Target sequence: MEPLRWALMEASSLNIHQVSFTSSLANTAIDAAERELHVRYGPFAELPGLEASTFEPPTGVFLVATNSLGVVGGVGVRGITPHIGEVKRLWVHDEARRQGVASSLMSAVEEASCDLGFSMLVLETGPLQPEAVSLYHSLGFDQVDELPVSVSTHHEAIRFTKQIRA

Starting nanobody sequence: QVQLQESGGGLVQAGGSLRLSCAASGNTSNIVGMGWYRQAPGKERELVAGIKSSGTTVYADSVKGRFTISRDNAKNTVYLQMNSLKPEDTAVYYCAVLIDFGDVDLDLSLYWGQGTQVTVSS

The two are predicted to dock like this:
Amino acid sequence: MEPLRWALMEASSLNIHQVSFTSSLANTAIDAAERELHVRYGPFAELPGLEASTFEPPTGVFLVATNSLGVVGGVGVRGITPHIGEVKRLWVHDEARRQGVASSLMSAVEEASCDLGFSMLVLETGPLQPEAVSLYHSLGFDQVDELPVSVSTHHEAIRFTKQIRA
Amino acid sequence: QVQLQESGGGLVQAGGSLRLSCAASGNTSNIVGMGWYRQAPGKERELVAGIKSSGTTVYADSVKGRFTISRDNAKNTVYLQMNSLKPEDTAVYYCAVLIDFGDVDLDLSLYWGQGTQVTVSS
Repeated sequence: MEPLRWALMEASSLNIHQVSFTSSLANTAIDAAERELHVRYGPFAELPGLEASTFEPPTGVFLVATNSLGVVGGVGVRGITPHIGEVKRLWVHDEARRQGVASSLMSAVEEASCDLGFSMLVLETGPLQPEAVSLYHSLGFDQVDELPVSVSTHHEAIRFTKQIRA
Repeated sequence: QVQLQESGGGLVQAGGSLRLSCAASGNTSNIVGMGWYRQAPGKERELVAGIKSSGTTVYADSVKGRFTISRDNAKNTVYLQMNSLKPEDTAVYYCAVLIDFGDVDLDLSLYWGQGTQVTVSS
């Protein structure tokens, strides 16, 4: 079987791990995400780095999803206030898409966020990303004009909030 | 909303030169890359040259040594100096910019200009 044959064959078991943002598992996920951006947009695409300490307990967390083929996704949350967390660095391997990996990661980061004491999650997406917008609506996020904190990357970003367990 | 306006295309004899310009206007915050693509009739659009916000440049092998990309940050304008032009360079040239909206899923937004024709006669 070709190892990159479409994920219909590999979707049977998913494990989600809380890891250090500097761990080998996290680096594998981040490096894969950057390679996918270079394939999609060319070698001049550049993303700003994030401070590793923002995705560490007690003020943040980073999660990695694995299956039988290896690392298939990741997501982090960082505290903006003691009660509001920002979701960042969501990634799902192209070959694992449409298998509920993103939904599983988002559910797991919500649970971890409750454990960190957050009562609200926020996130942003660009206006040209209708599949992303549809995903966050399906996960119970509400689109808002302004976030309750000043964390917006770009004033034309599409912004979402979700109240989570109090 | 970002808007892109290319200029500088036209008809030129082989061995000649052209300078393309692309001015970004409107909402130009958070541009993380600018570049030029081209599309010849019946072919796929291909990257010609790009420049990162850091100033790092990249080039397609077919244009290395002949084309130079540069940026004027004060004008939000990217240039493509095209020297030693060949008939094979004939194409519509498109300006492209990448904008970071802070996407939770690490995606970027790619915006295109409307294109400018470059025709190199033998």

The target is an unannotated protein from an Actinomycetes bacterium. Its site includes a helix and loop spanning Leu37 to Pro48, strands around Lys88 and Glu124, and a loop bearing His154. The binder's framework and CDR2 cover target Phe44, CDR3 reaches the strands, and CDR1 lies beside His154. Numbering is sequential along each chain and follows no antibody scheme. All structures and outcomes here are computed, not measured.

What is the predicted effect on binding of the binder swaps Ile51→Leu + Leu108→Val + Tyr111→Trp?

Strongly negative, so the starting design remains the running best. Binder Leu108 rests against target Tyr41 and Leu47, Tyr111 meets target Leu128, and Ile51 only grazes target Phe44. The shorter valine may fall short of its partners, but the candidate cannot be placed reliably and no swap can be singled out.

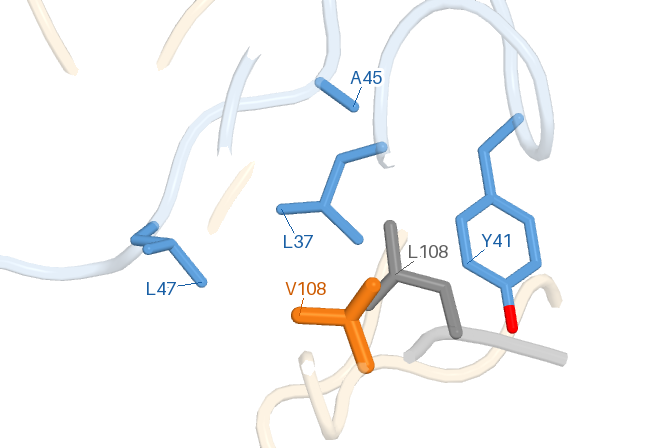
Leu108→Val near target Tyr41 and Leu47, with the old side chain gray, the new one orange and target residues blue. The close-ups each come from a single predicted structure, whose polar contacts are dashed; the text goes by what most predictions agree on, which may be fewer bonds.

How is Gly102→Tyr + Leu108→Gln + Ser109→Asp expected to affect recognition of the target?

Predicted recognition suffers. Each new residue finds a partner on the target: Tyr102 touches Pro48, Gln108 hydrogen-bonds to the Glu46 backbone, and Asp109 bonds to Gln129. However, position 108 loses target Leu47, and CDR1 loses hydrogen bonds to target His154 and His155. The new polar contacts may not repay those losses.

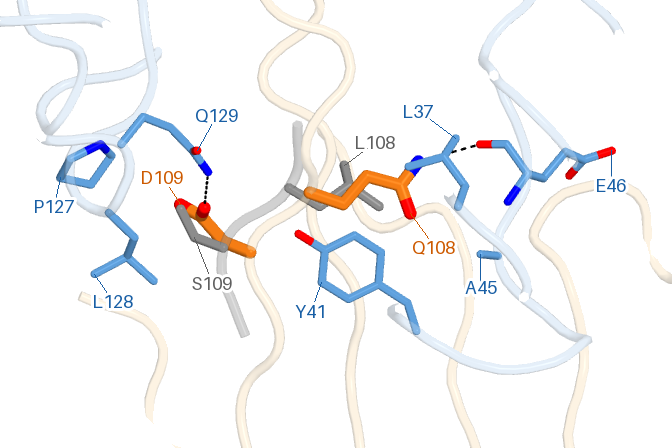
Leu108→Gln + Ser109→Asp beside target Tyr41, Glu46, Leu128 and Gln129.

What is the net effect on binding when the running best takes Phe101→Tyr?

A predicted net loss. Both rings touch the same target residues, including Pro127, His154 and Glu156, so the local contacts do not explain it. Binder Asn27, Ser29 and Asn30 lose hydrogen bonds, suggesting that the added hydroxyl unsettles nearby CDR1.

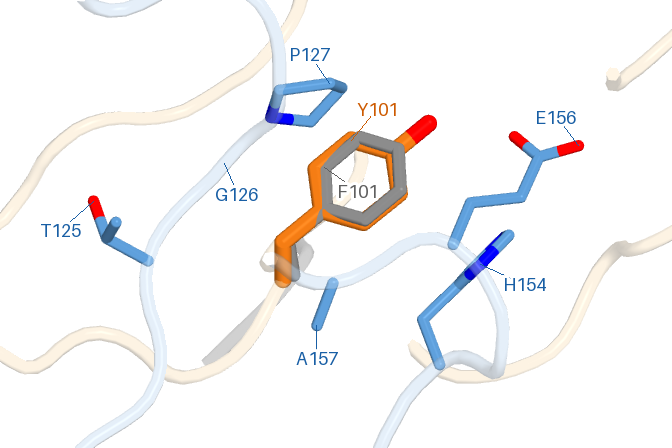
Phe101→Tyr among target Pro127, His154 and Glu156.

How would you sum up the binding consequence of Phe101→Trp + Gly102→Ser + Ser109→Tyr?

A steep predicted decline. No dependable complex emerges. In the running best, Phe101 lies against target Pro127, the Gly102 backbone bonds to target Lys88, and Ser109 touches target Leu128. Enlarging all three together may crowd the loop.

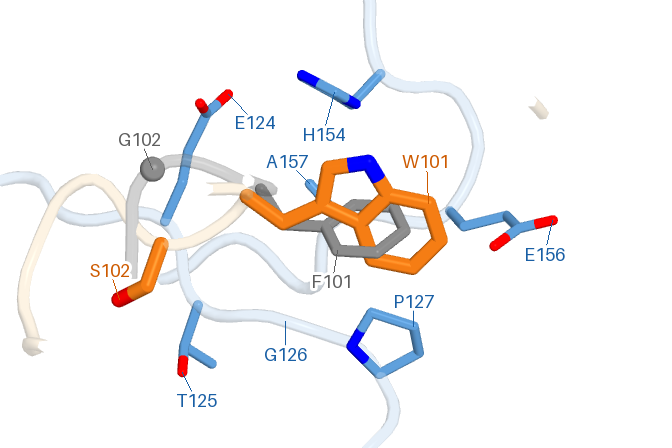
Phe101→Trp + Gly102→Ser near target Glu124, Pro127 and His154.

What is the predicted effect of Phe101→Gln + Asp103→Gly + Asp105→Glu on binding?

Positive, and this candidate becomes the running best. Gln101 exchanges the ring's broad packing for a hydrogen bond to target His154, while Gly103 gives up bonds to target Thr125 and Gly126. Where Asp105 touched target Leu90, the longer Glu105 hydrogen-bonds to target Thr125 and Tyr136. Binder Leu106 also gains a backbone bond to target Leu90. Glutamate's reach is a plausible benefit, though the swaps are not separated here.

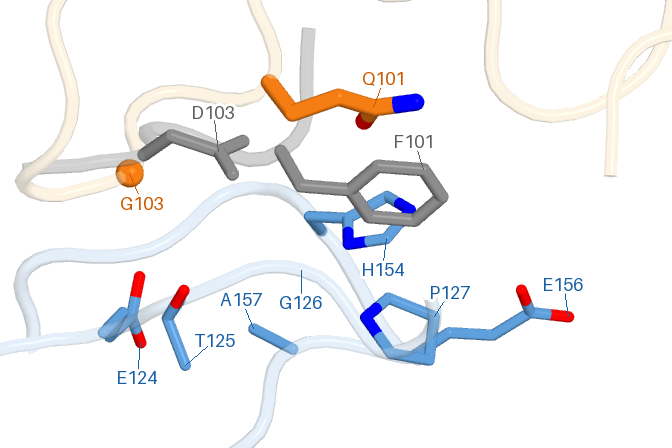
Phe101→Gln + Asp103→Gly beside target Thr125, Gly126 and His154.

What does Asn27→Leu + Gly103→Asp + Leu110→Arg do to recognition of the target?

Recognition is predicted to improve, and all three swaps are carried forward. Leu27 settles against target His155, which asparagine had only brushed. The restored Asp103 contacts target Thr125 and bonds to His154 and the Gly126 backbone. Arg110 keeps leucine's contact with target Tyr41 and adds a bond to the Arg40 backbone. Any of these could contribute.

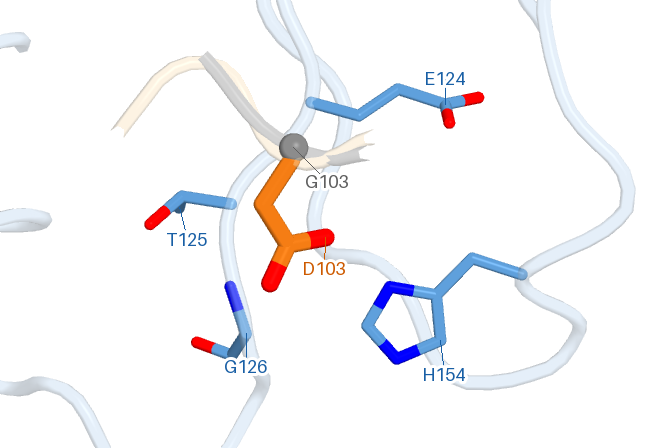
Gly103→Asp with target Glu124, Thr125, Gly126 and His154.

What net change in binding follows from Val32→Phe + Val58→Ile + Leu106→Tyr?

Essentially no net effect is predicted, so the running best stands. Tyr106 retains leucine's contacts, reaches target Leu37 and hydrogen-bonds to target Glu34. Phe32 gains a backbone bond to target Glu46, and Ile58 covers target Pro43 and Phe44 as valine did. Extra contacts need not make a better design.

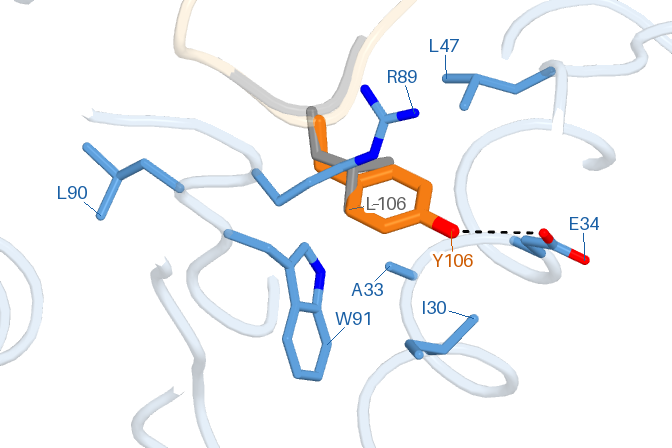
Leu106→Tyr among target Ala33, Glu34, Leu47, Arg89 and Trp91.

Briefly, what is the binding consequence of Gly33→Leu + Met34→Ile + Val104→Asp?

A large predicted decline, with no trustworthy placement. Binder Gly33 and Met34 only skim target Phe44, whereas Val104 nestles against target Val87, Leu123 and Tyr136 and pairs its backbone with Arg89, Leu90 and Glu124. Burying a charge in that greasy pocket is probably costly, although the other swaps may also hurt.

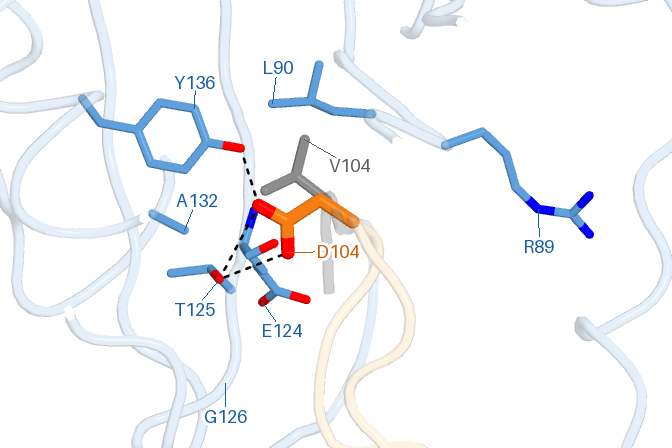
Val104→Asp near target Arg89, Leu90, Glu124 and Tyr136.

What is the effect of Ser29→Asp + Gly102→Arg + Leu108→Asp on modelled binding?

Strongly negative. The candidate's position is uncertain, leaving only the old contacts as clues. Binder Ser29 hardly reaches target Thr153, Gly102 bonds to target Lys88, and Leu108 leans on target Tyr41. Arginine may be unwelcome near a lysine, and aspartate is a poor substitute for leucine against an aromatic ring.

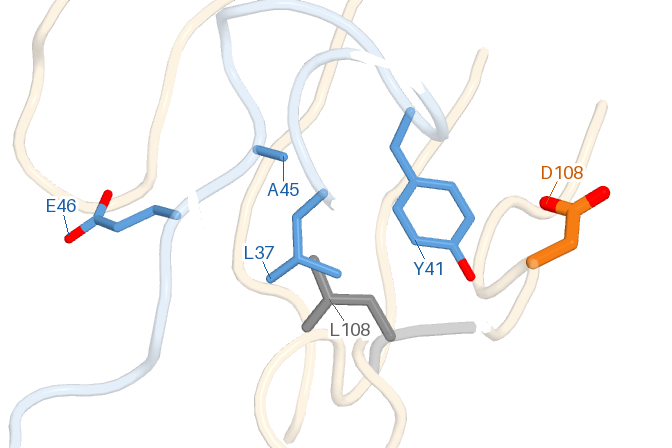
Leu108→Asp, laid onto the earlier design's pose, near target Leu37, Tyr41 and Glu46.

Can you work out how Arg110→Lys affects recognition of the target?

Recognition suffers in the prediction. Lysine keeps the charge but loses the packing against target Tyr41, and its hydrogen bond goes to the backbone of Tyr41 instead of Arg40. Despite contacts gained elsewhere, arginine's flat, extended end appears to suit this spot better than charge alone.

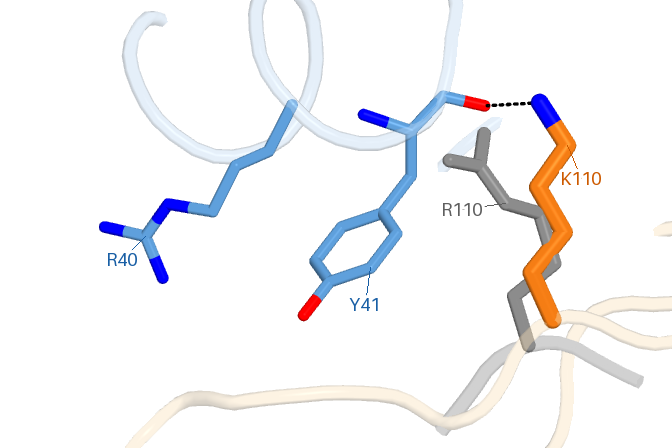
Arg110→Lys beside target Arg40 and Tyr41.

What is the net effect on binding of giving the running best Met34→Ile + Val58→Leu + Asp100→Met?

A large predicted net loss. The swapped positions explain little, since each keeps its target partners: Phe44 faintly for 34, Pro43 and Phe44 for 58, and Pro48 for 100. Elsewhere, binder Gln101, Gly102 and Asp103 lose contacts with target His154, Lys88 and Thr125 respectively, which suggests that CDR3 shifts.

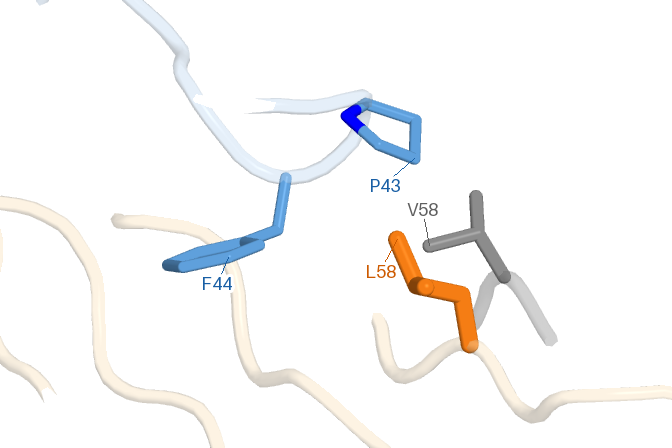
Val58→Leu beside target Pro43 and Phe44.

How would you describe the binding consequence of Gly50→Val + Ser53→Phe + Asp107→Trp?

A sharp predicted decline, without a credible bound arrangement. Binder Asp107 forms a salt bridge with target Arg40 and a hydrogen bond with Tyr41, while Ser53 bonds to target Glu46. Aromatic replacements remove that charge and hydroxyl, and valine adds bulk where Gly50 grazes target Phe44. Each could be damaging.

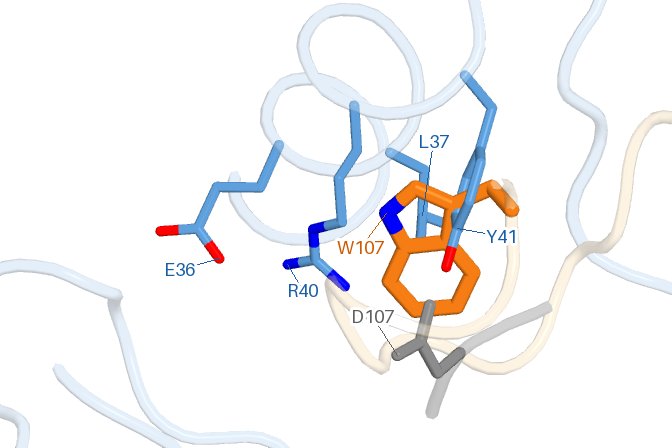
Asp107→Trp, laid onto the earlier design's pose, near target Leu37, Arg40 and Tyr41.

What effect is Lys52→Gln + Leu98→Asp + Glu105→Leu expected to have on binding?

A strongly negative one, and the new contacts cannot be read reliably. Binder Leu98 sits against target Tyr41, Phe44 and Ala45, a surface likely to disfavor aspartate. Leucine at 105 cannot reproduce glutamate's bonds to target Thr125 and Tyr136. Changing Lys52, which lies along target Phe44 and Glu46, may add to the cost.

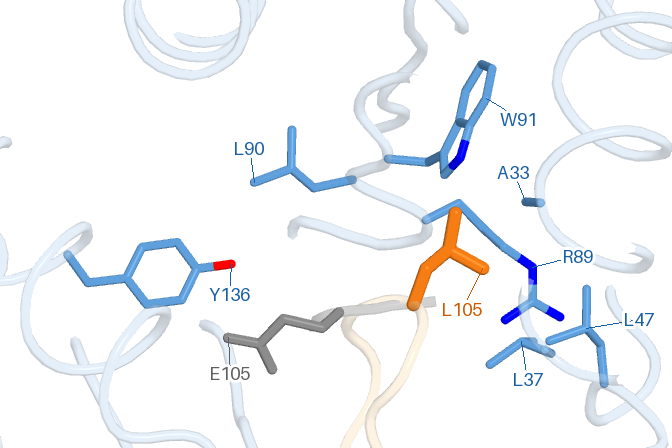
Glu105→Leu with target Arg89, Leu90, Trp91 and Tyr136.

How well does the binder recognise the target after Glu105→Met?

Predicted recognition suffers. Methionine touches target Leu90 but loses the hydrogen bonds to Thr125 and Tyr136, and binder Asp103 loses its bond to target His154. Because the side chains are similar in length, this lone swap suggests that glutamate's polar tip matters.

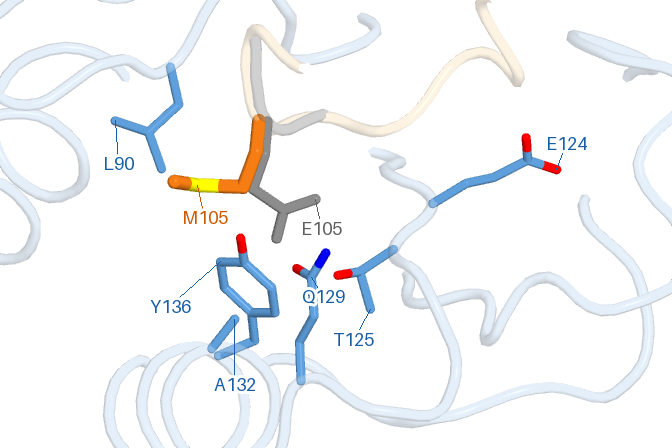
Glu105→Met among target Leu90, Thr125 and Tyr136.

On balance, what does Gln101→Trp do to binding?

No appreciable net effect is predicted, and glutamine stays. In the running best, Gln101 simply rests against target His154, and tryptophan does likewise. Bulk is apparently tolerated in this setting, a caution against blaming Trp101 alone for the earlier candidate that paired it with Ser102 and Tyr109.

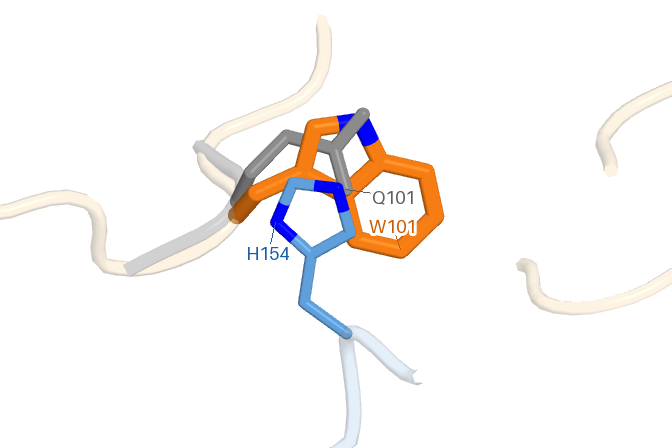
Gln101→Trp beside target His154.

In short, what is the binding consequence of Leu27→Thr + Met34→Ile + Gly50→Phe?

A large predicted decline. Thr27 loses leucine's contact with target His155, and Ile34 has no lasting partner. Phe50 reaches target Phe44, but binder Tyr37 loses that ring, and binder Leu47 and Val58 lose target Pro43. The new ring may wedge this patch apart, though Ile34 has also appeared only in candidates that fare much worse.

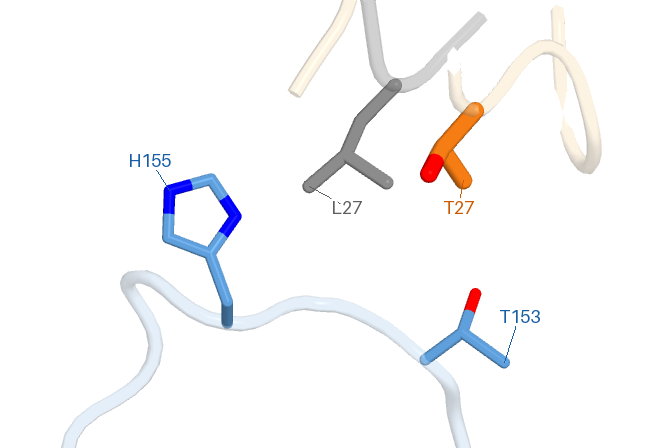
Leu27→Thr near target Thr153 and His155.

What is the predicted effect of Gly33→Pro on binding?

Positive, and proline is kept. Glycine scarcely reaches target Phe44, whereas proline sits against both Phe44 and Glu46. Its compact ring probably fills a small gap and may stiffen the backbone. Leucine here came with two other swaps, so the tolerance for larger side chains remains unclear.

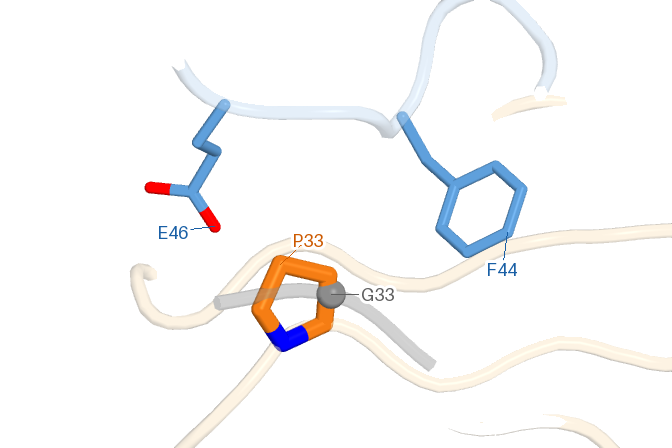
Gly33→Pro beside target Phe44 and Glu46.

That candidate is the best overall, with the sequence: QVQLQESGGGLVQAGGSLRLSCAASGLTSNIVPMGWYRQAPGKERELVAGIKSSGTTVYADSVKGRFTISRDNAKNTVYLQMNSLKPEDTAVYYCAVLIDQGDVELDLSRYWGQGTQVTVSS

It carries Asn27→Leu + Gly33→Pro + Phe101→Gln + Asp105→Glu + Leu110→Arg, with Asp103 back as it began. Its interface is modelled with confidence, and its predicted binding is far better than the starting design's.

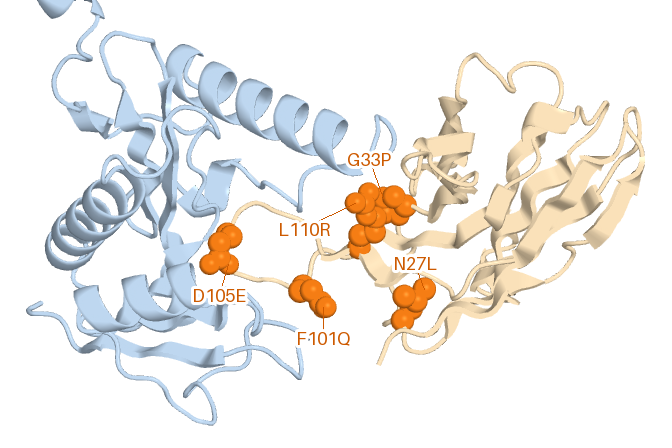
The whole final complex, with the target pale blue, the binder pale orange and side chains that differ from the start as orange spheres.

Against this target, the predictions favor a CDR3 that pairs its backbone with the target through Gly102, Val104 and Leu106. They favor hydrophobic side chains at binder 98, 104, 106 and 108, alongside acids with specific target partners: Asp103 for His154, Glu105 for Thr125 and Tyr136, and Asp107 for Arg40. Around target Pro43 and Phe44, they favor a snug cover of binder Pro33, Tyr37, Leu47 and Val58, with Arg110 against target Tyr41 nearby. Single swaps support Pro33, Glu105 and Arg110 most directly; the rest is inferred from contacts and combined swaps.

The same evidence argues against acids at binder 98, 104 or 108, added bulk at 50 or 102, and nonpolar replacements at 105 or 107. Position 101 is more permissive, accepting glutamine or tryptophan, although tyrosine does worse than phenylalanine in the starting design.